Varying a Nanobody Against a Lactobacillus XRE-Family Regulator

The target is a DNA-binding transcriptional regulator from Lactobacillus with an XRE-family helix-turn-helix domain. Its sequence, which may cover only one domain, is: MKIGLKIKFYRTKNRLTQEQLGNQLLVSRKTISSWENDRSVPDLETLLKLSDIFNITLDYVLHQDITKTQNIKTQYYIGISSTH

The binder is a nanobody, numbered sequentially like the target, and it starts as: QVQLQESGGGLVQAGGSLRLSCTTSGFSDGLFFDSWFRQAPGEEREFVGEISRKGGITRYADSVKGRFTISRDNAKNTFYLQMNSLKTEDTAVYYCARKDLATGTGPSASDYDPWGQGTQVTVSS

In silico complex, binder last:
């Protein structure tokens, strides 16, 4: 899942509008829409703020295909130490 | 379920400094920010500032920018209000409160639940 789809997924899962999320990040609704539609990519500082807002790890935000497993045996790999 | 308790209030001279603490207990499932408010006699509660769950995002009212700093120590379940360069107009009861990001839309006191009981800060001239 691309970063834009993950932002949209976590925003909508937590019942936030694009405007509400933008207000927490001090960016416009248009900027949120641009990220969600892959027209731009948030910088690292903004990704850290998104991970804070959504209460998830940065690695989980960046992991492309977290919903797929090679059968159930392996589980999600989410136990990542934050990278520096 | 979540409870908040302020401490650290007291009497301080103008130009002085004071640090307030808000200890949180209980579990919160939702996305939230934690905030400081204040209320002077005969006035409505005024937003002072807020901090994100991990502390990476802070915001302040214009009246306190540059003088007040919010921080947190999640190992102690506590967030703080460092007040510097205090003025007599900072005299108020200070409250901490939690805003659920999915239901709270602005700085209105009605968007916050729960609240602490408040701690008095008095700035003498």
């Amino acid at each position: 899942m691309k970063i834009g789809l993950k932002i949209k997924f976590y925003r909508t899962k937590n019942r936030l509008t694009q405007e509400q999320l933008g207000n927490q990040l001090l960016v416009s609704r248009k900027t949120i829409s641009s990220w969600e539609n892959d027209r731009s990519v948030p910088d690292l500082e903004t990704l850290l703020k998104l991970s804070d807002i959504f209460n998830i790890t940065l690695d989980y935000v960046l992991h492309q295909d977290i919903t797929k497993t090679q059968n159930i045996k392996t589980q999600y790999y989410i136990g990542i130490s934050s990278t520096h | 379920q979540v409870q908040l308790q302020e401490s650290g209030g007291g009497l301080v001279q103008a130009g002085g400094s004071l640090r307030l603490s808000c200890t949180t207990s209980g579990f919160s499932d939702g996305l939230f920010f934690d905030s400081w408010f204040r209320q002077a006699p005969g006035e409505e509660r005024e937003f002072v500032g807020e901090i994100s769950r991990k502390g990476g995002i802070t915001r302040y009212a214009d009246s306190v920018k540059g003088r007040f700093t919010i921080s947190r120590d999640n190992a102690k379940n506590t967030f703080y209000l460092q007040m510097n360069s205090l003025k007599t107009e900072d005299t108020a009861v200070y409250y901490c409160a939690r805003k659920d990001l999915a239901t709270g839309t602005g700085p209105s006191a009605s968007d916050y639940d729960p609240w602490g009981q408040g701690t008095q800060v008095t700035v003498s001239s």

The site is largely helical and includes target N14, N23, Q24 and the stretch from K49 to I56. Every structure and outcome here reflects a computer model's view of the interface, not an experiment. Each step alters the best design so far, called the current lead, and only improvements are carried forward.

Step 1 makes K99→R + L101→V in CDR3, where K99 grazes target Q24 and L101 rests against it. The variant is predicted to be about as able to bind as the start, which remains the current lead. R99 hydrogen-bonds to target Q24 and V101 adds target L16, but binder F33 loses target I53, so gains and losses may cancel.

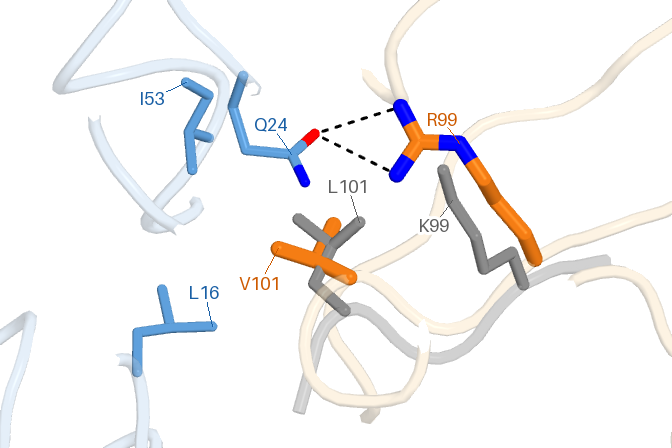
L101→V and K99→R near target L16, Q24 and I53, with old side chains gray, new ones orange and target residues blue. These views use one predicted model apiece and draw its polar contacts as dashes; a bond that most other predictions lack is treated as absent in the text.

Step 2 makes K54→R + A102→R. In CDR2, K54 lies against target D52 and N55, hydrogen-bonding to D52 through its own backbone and to the backbone of target I56. In CDR3, A102 only brushes target N14, R15, L16 and Q20. If we introduce the pair, we see tighter predicted binding, and both changes are kept. R54 adds hydrogen bonds to target N55 and the S51 backbone, while R102 settles against target N14. Arginine's reach and multiple donor groups could help at either position.

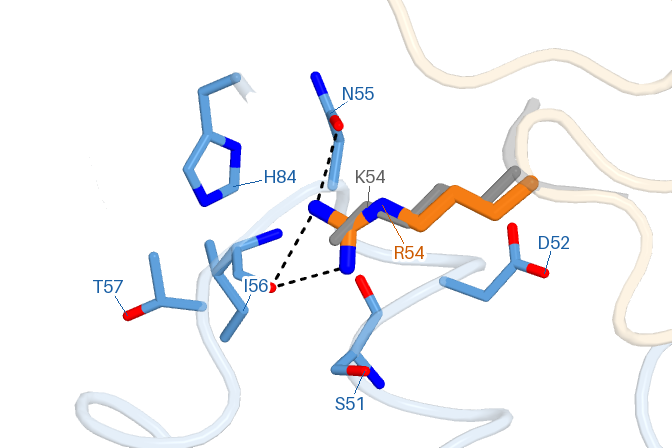
K54→R near target S51, D52, N55 and I56.

Step 3, R54→H + K99→N, replaces the arginine bonded around target D52 and the lysine near target Q24. Set against the current lead, its computed binding is far inferior. The variant cannot be placed reliably on the target, so there are no contacts to explain the loss.

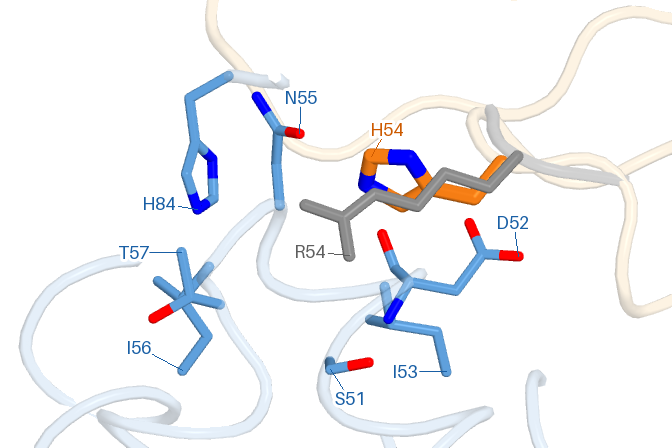
R54→H laid onto the earlier pose, near target S51, D52 and N55.

Step 4 makes L31→I + I57→Y. L31 in CDR1 touches target N14 and F54, and I57 in CDR2 touches target K49 and I53. The variant is predicted to perform far worse than the current lead, and its placement is uncertain. Tyrosine may be too bulky beside the target helix, although either change could be responsible.

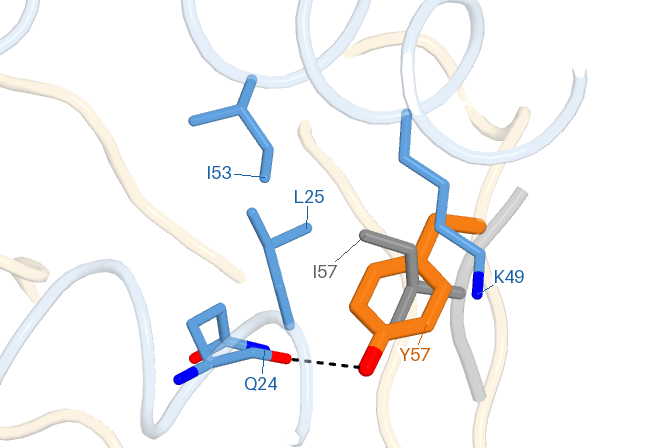
I57→Y near target Q24, L25, K49 and I53.

Step 5, R54→G + L101→V, removes the side chain that reaches target S51, N55 and I56 and shortens the one on target Q24. This binder is expected to underperform the current lead by a wide margin. No clear binding arrangement emerges. Losing the arginine's contacts with nothing nearby to compensate is one possible cause.

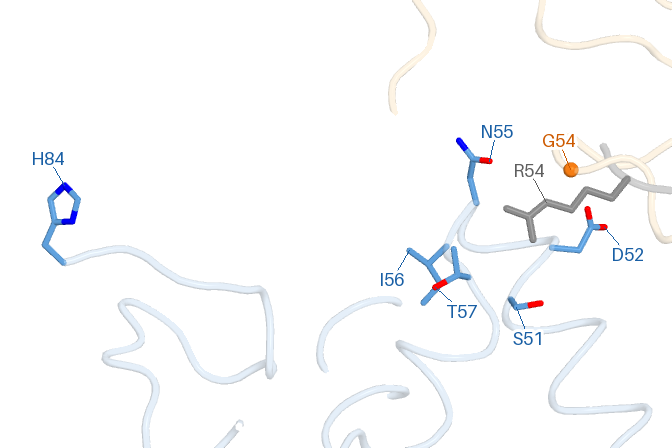
R54→G near target S51, D52, N55 and I56.

Step 6 makes R54→H + G56→P + R59→Y + L101→V. The backbones of R54 and G56 bond to target D52, R59 bonds to the target N23 backbone and touches target L26, and L101 meets target Q24. The variant is predicted to be much less able to bind, with no dependable pose. Proline lacks the backbone NH that could donate a bond to aspartate, but it is only one suspect among four.

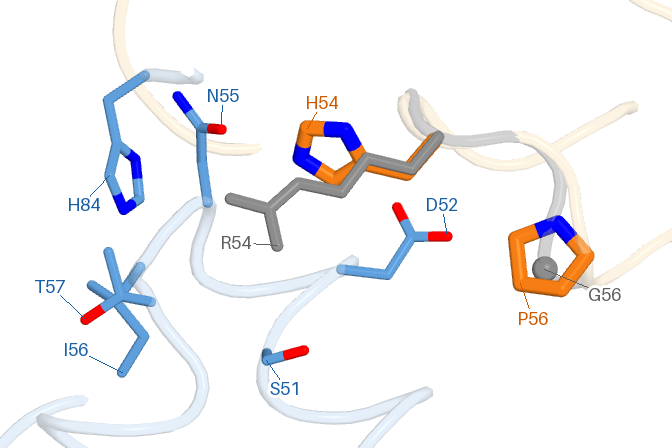
R54→H and G56→P laid onto the earlier pose, near target D52 and N55.

Step 7 makes L31→P + R54→G + G56→S + K99→R. L31 sits against target N14 and F54, R54 and G56 both engage target D52, and K99 skims target Q24. With these changes we see tighter modelled binding, and all four enter the current lead.

P31 now touches target N14 and L16, and R99 bonds to target Q24. S56 keeps the backbone bond to target D52 and adds one from its hydroxyl, while the backbones of binder G54 and, newly, G55 also bond to it. A carboxylate can accept hydrogen bonds from several directions, so a loop lined with donors suits it. This may help offset the lost arginine, along with contacts lost at target I53, L26 and Q20, though no single change can take the credit.

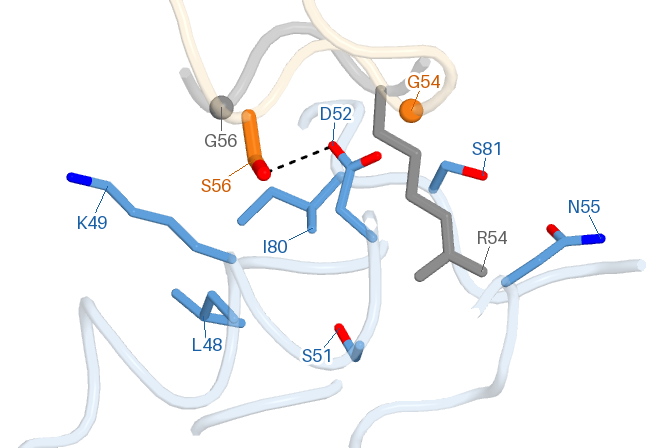
R54→G and G56→S near target K49, S51, D52 and N55.

Step 8 makes R99→N + L101→D + R102→G + T105→E in CDR3. R99 and L101 engage target Q24, and T105 touches target N23. R102 lies against target R15 despite their like charges, and its backbone bonds to target Q20. Compared with the current lead, predicted binding is far inferior, and the pose is unresolved. Shortening several contact residues while adding two acids may disrupt the whole loop's fit.

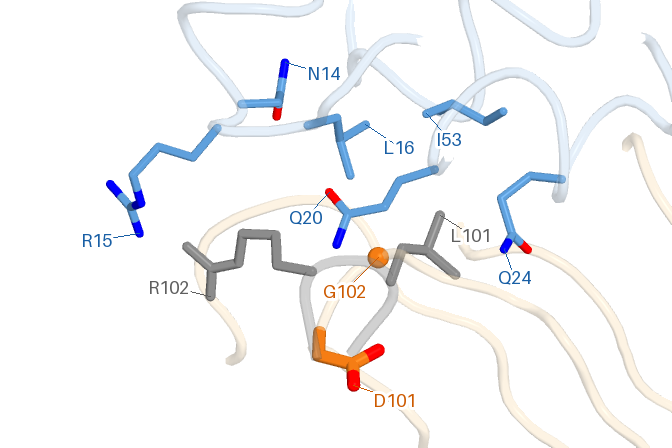
R102→G and L101→D laid onto the earlier pose, near target R15, L16, Q20 and Q24.

Step 9, S52→Y + R99→F, replaces side chains that hydrogen-bond to target D52 and Q24, respectively. In the model, the variant performs far worse than the current lead and finds no convincing position. Phenylalanine cannot supply arginine's hydrogen bond, and tyrosine probably carries its hydroxyl too far out to stand in for serine.

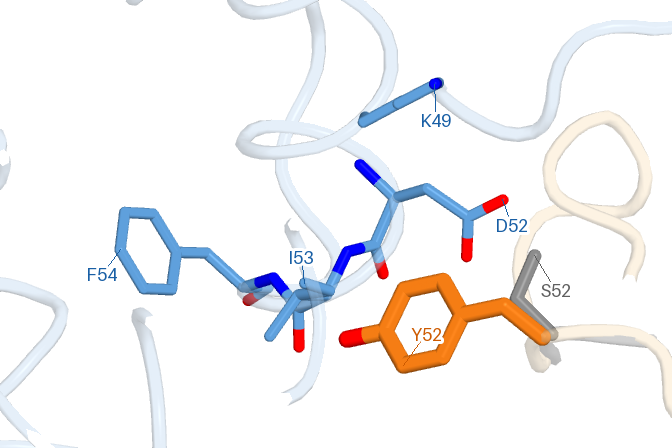
S52→Y laid onto the earlier pose, near target K49, D52 and I53.

Step 10 makes F33→Y + S52→R. F33 has only glancing contact with target Q24, while S52 bonds to target D52. This binder is predicted to fall far short of the current lead, with no trustworthy geometry. Arginine complements aspartate in charge, but the space beside target D52 may admit only a small residue.

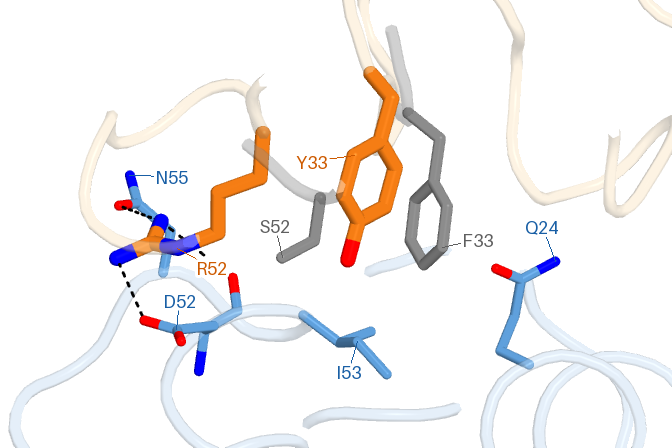
S52→R and F33→Y near target Q24, D52 and I53.

Step 11, S56→T + L101→H, alters the serine bonded to target D52 and the leucine on target Q24. The variant is expected to be less able to bind. T56 preserves the serine's contacts, whereas H101 shifts to target R15 and L16. Binder P31 and F33 gain packing, but R99 loses its bond to target Q24 and R102 leaves target R15. This suggests, without proving, that the cost lies in CDR3.

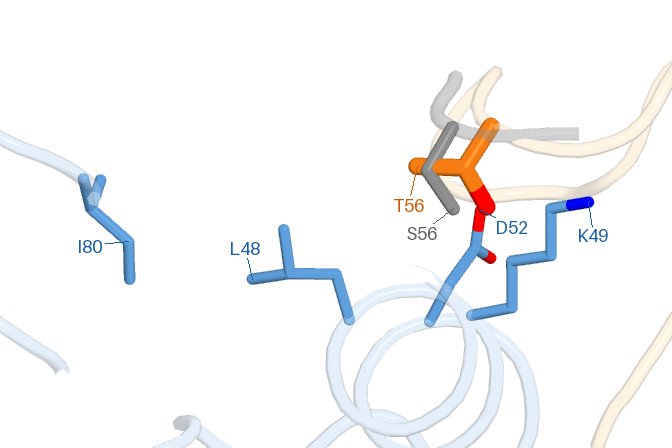
S56→T near target L48, K49 and D52.

Step 12 makes P31→L + T105→L, where P31 touches target N14 and L16 and T105 touches target N23. If we introduce both, we see looser predicted binding. L31 trades target L16 for target F54, L105 moves to target Q20, and binder R102 again leaves target R15. The larger side chains appear to redistribute contacts without improving the fit.

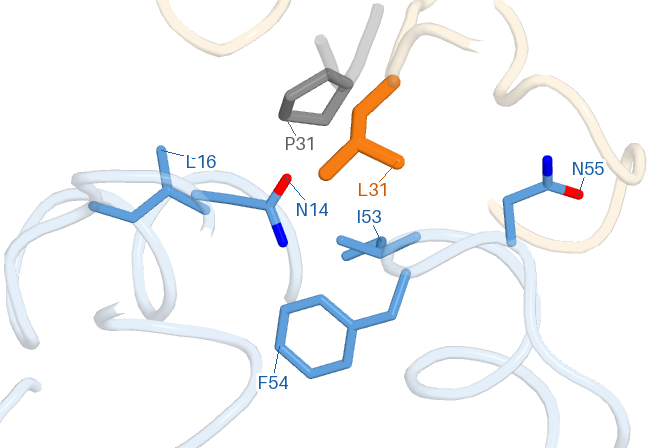
P31→L near target N14, L16 and F54.

Step 13 makes R53→K + R59→S. R53 rests on target N55, while R59 has no consistent partner in this lead. Set against the current lead, computed binding is inferior. K53 only skims target D52 and N55, and binder S56 loses its packing on D52. The broad, flat end of arginine at position 53 may help seat CDR2, though a role for R59 cannot be excluded.

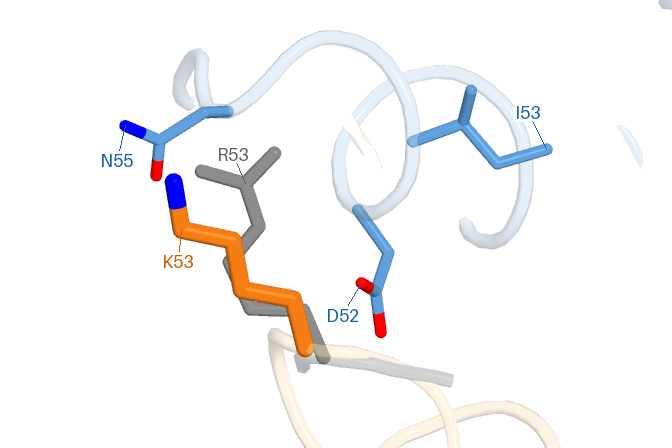
R53→K near target D52, I53 and N55.

Step 14, P31→V + R102→L, replaces the proline on target N14 and L16 and the arginine engaging target R15 and Q20. The variant is predicted to perform far worse than the current lead. With no reliable structure to inspect, the cause remains open.

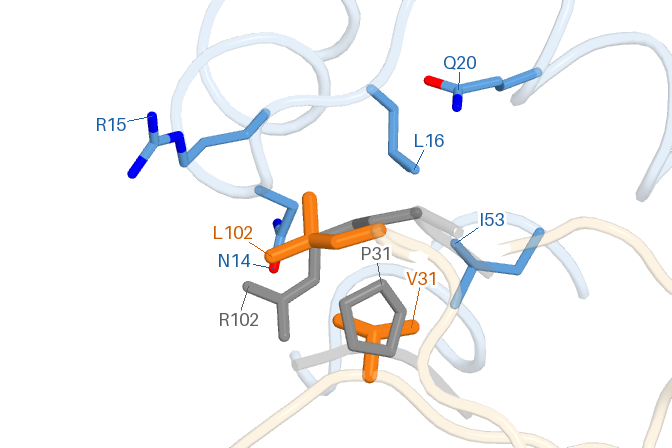
R102→L and P31→V near target N14, R15, L16 and Q20.

Step 15 makes D29→A + L101→I. D29 just reaches target R15, and L101 lies on target Q24. This binder roughly matches the current lead in predicted binding and is not kept. A29 has no stable contact, I101 touches both target L16 and Q24, and binder P31, R53 and R102 pick up further contacts. More contacts evidently need not mean a better design.

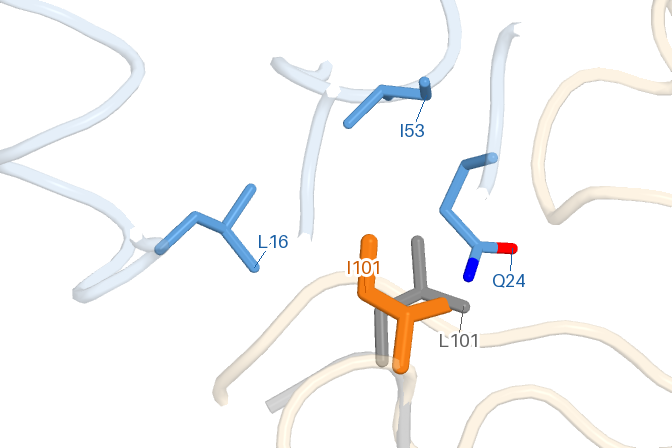
L101→I near target L16, Q24 and I53.

Step 16 makes G54→F + R99→K. G54 meets target D52 through its backbone alone, and R99 bonds to target Q24. The variant is predicted to be better able to bind and becomes the current lead. Binder F54 keeps the backbone bond and now lies against target D52 and N55. K99 retains the bond to target Q24, which binder F33 also touches. The ring plausibly restores packing that glycine cannot offer, though its effect is not separated from the lysine's.

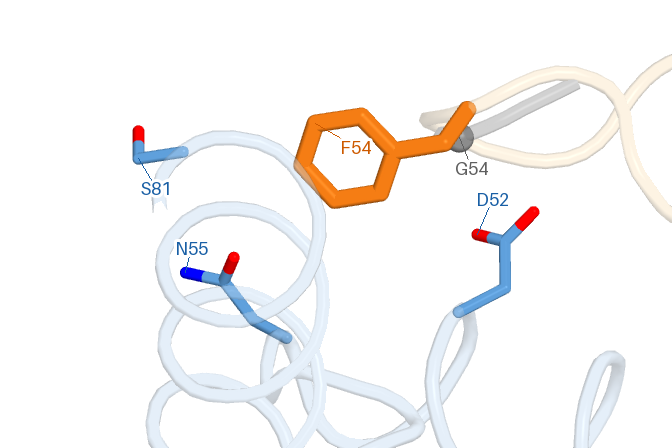
G54→F near target D52, N55 and S81.

Step 17 makes K99→L + R102→H. K99 bonds to target Q24, and R102 contacts target N14, R15 and Q20. With this pair we see much looser modelled binding. L99 hardly reaches target Q24. H102 bonds to target R15 and the N14 backbone but lacks the bond to target Q20. Losing the bonds to both glutamines may outweigh these gains and any relief of charge repulsion.

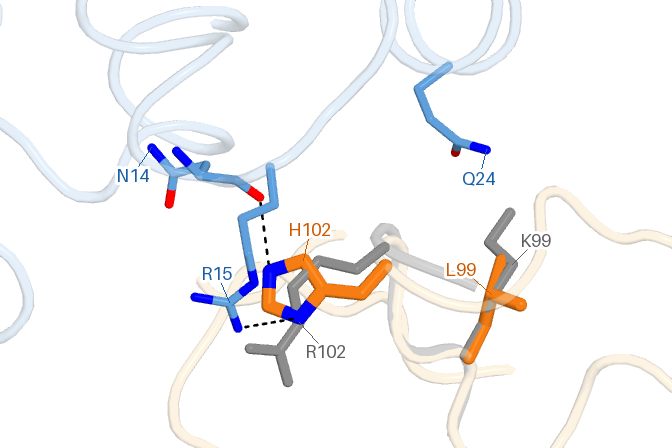
R102→H and K99→L near target N14, R15 and Q24, with the old binder laid onto the new pose.

Step 18 makes E50→T + S56→K. E50 lightly touches target Q24, while S56 bonds to target D52 through both backbone and side chain. Beside the current lead, predicted binding is far inferior. K56 keeps the backbone bond and lies along target L48 and D52, but makes no side-chain hydrogen bond. Binder K99 also loses its bond to target Q24, perhaps because E50 helps position it. Either loss could matter.

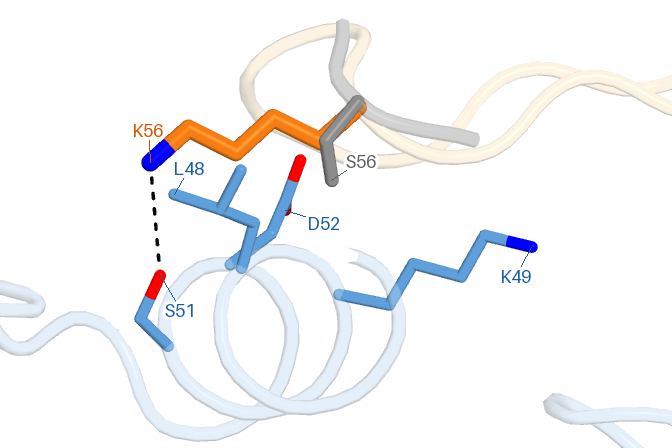
S56→K near target L48, K49, S51 and D52.

Step 19, S52→F + K99→N, replaces the serine bonded to target D52 and the lysine bonded to target Q24. This binder is expected to underperform the current lead severely, and its pose is undetermined. Crowding at position 52 and insufficient reach at position 99 would both fit the earlier steps.

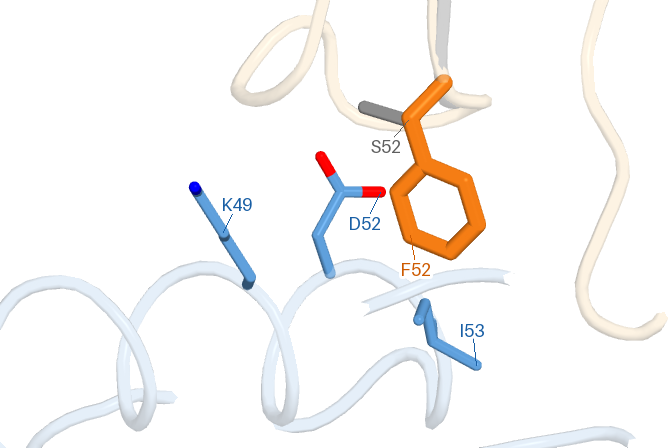
S52→F laid onto the earlier pose, near target K49, D52 and I53.

The best design is the one from step 16. It differs from the start by L31→P + K54→F + G56→S + A102→R, with position 99 back at lysine. It is predicted to bind far better than the start, with moderate confidence in the modelled interface. Its sequence is: QVQLQESGGGLVQAGGSLRLSCTTSGFSDGPFFDSWFRQAPGEEREFVGEISRFGSITRYADSVKGRFTISRDNAKNTFYLQMNSLKTEDTAVYYCARKDLRTGTGPSASDYDPWGQGTQVTVSS

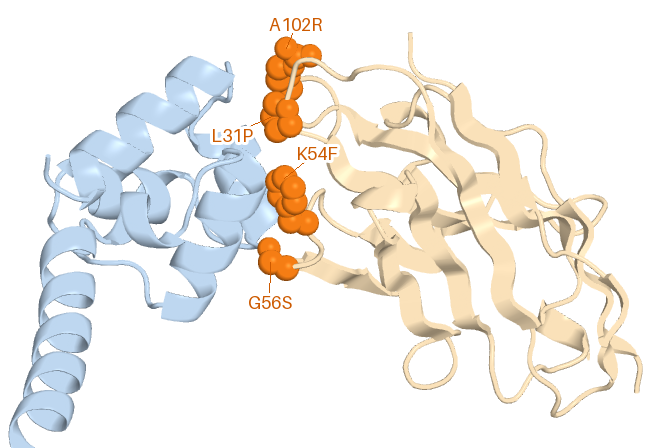
The whole final complex, with the target pale blue, the binder pale orange and side chains that differ from the start as orange spheres.

The predictions favor a binder whose CDR2 surrounds target D52 with hydrogen-bond donors: small serines at positions 52 and 56, and the backbone from 53 through 56. Around these, binder R53 and F54 cover target N55, and binder I57 lies on target K49 and I53. Position 54 depends on context, since glycine there appears in both a much poorer variant and an improved one.

At target Q24, the predictions favor a long donor at binder position 99, lysine or arginine, beside an aliphatic residue at 101, with F33, R59 and T105 adding contacts. Near target N14, R15 and L16, they favor a compact proline at 31 and arginine at 102. Because every step combines changes, these preferences remain inferences. On that evidence, the things to avoid are bulky residues at 52, proline or lysine at 56, short or nonpolar residues at 99, and giving up a well-placed hydrogen bond for a charge that merely looks complementary.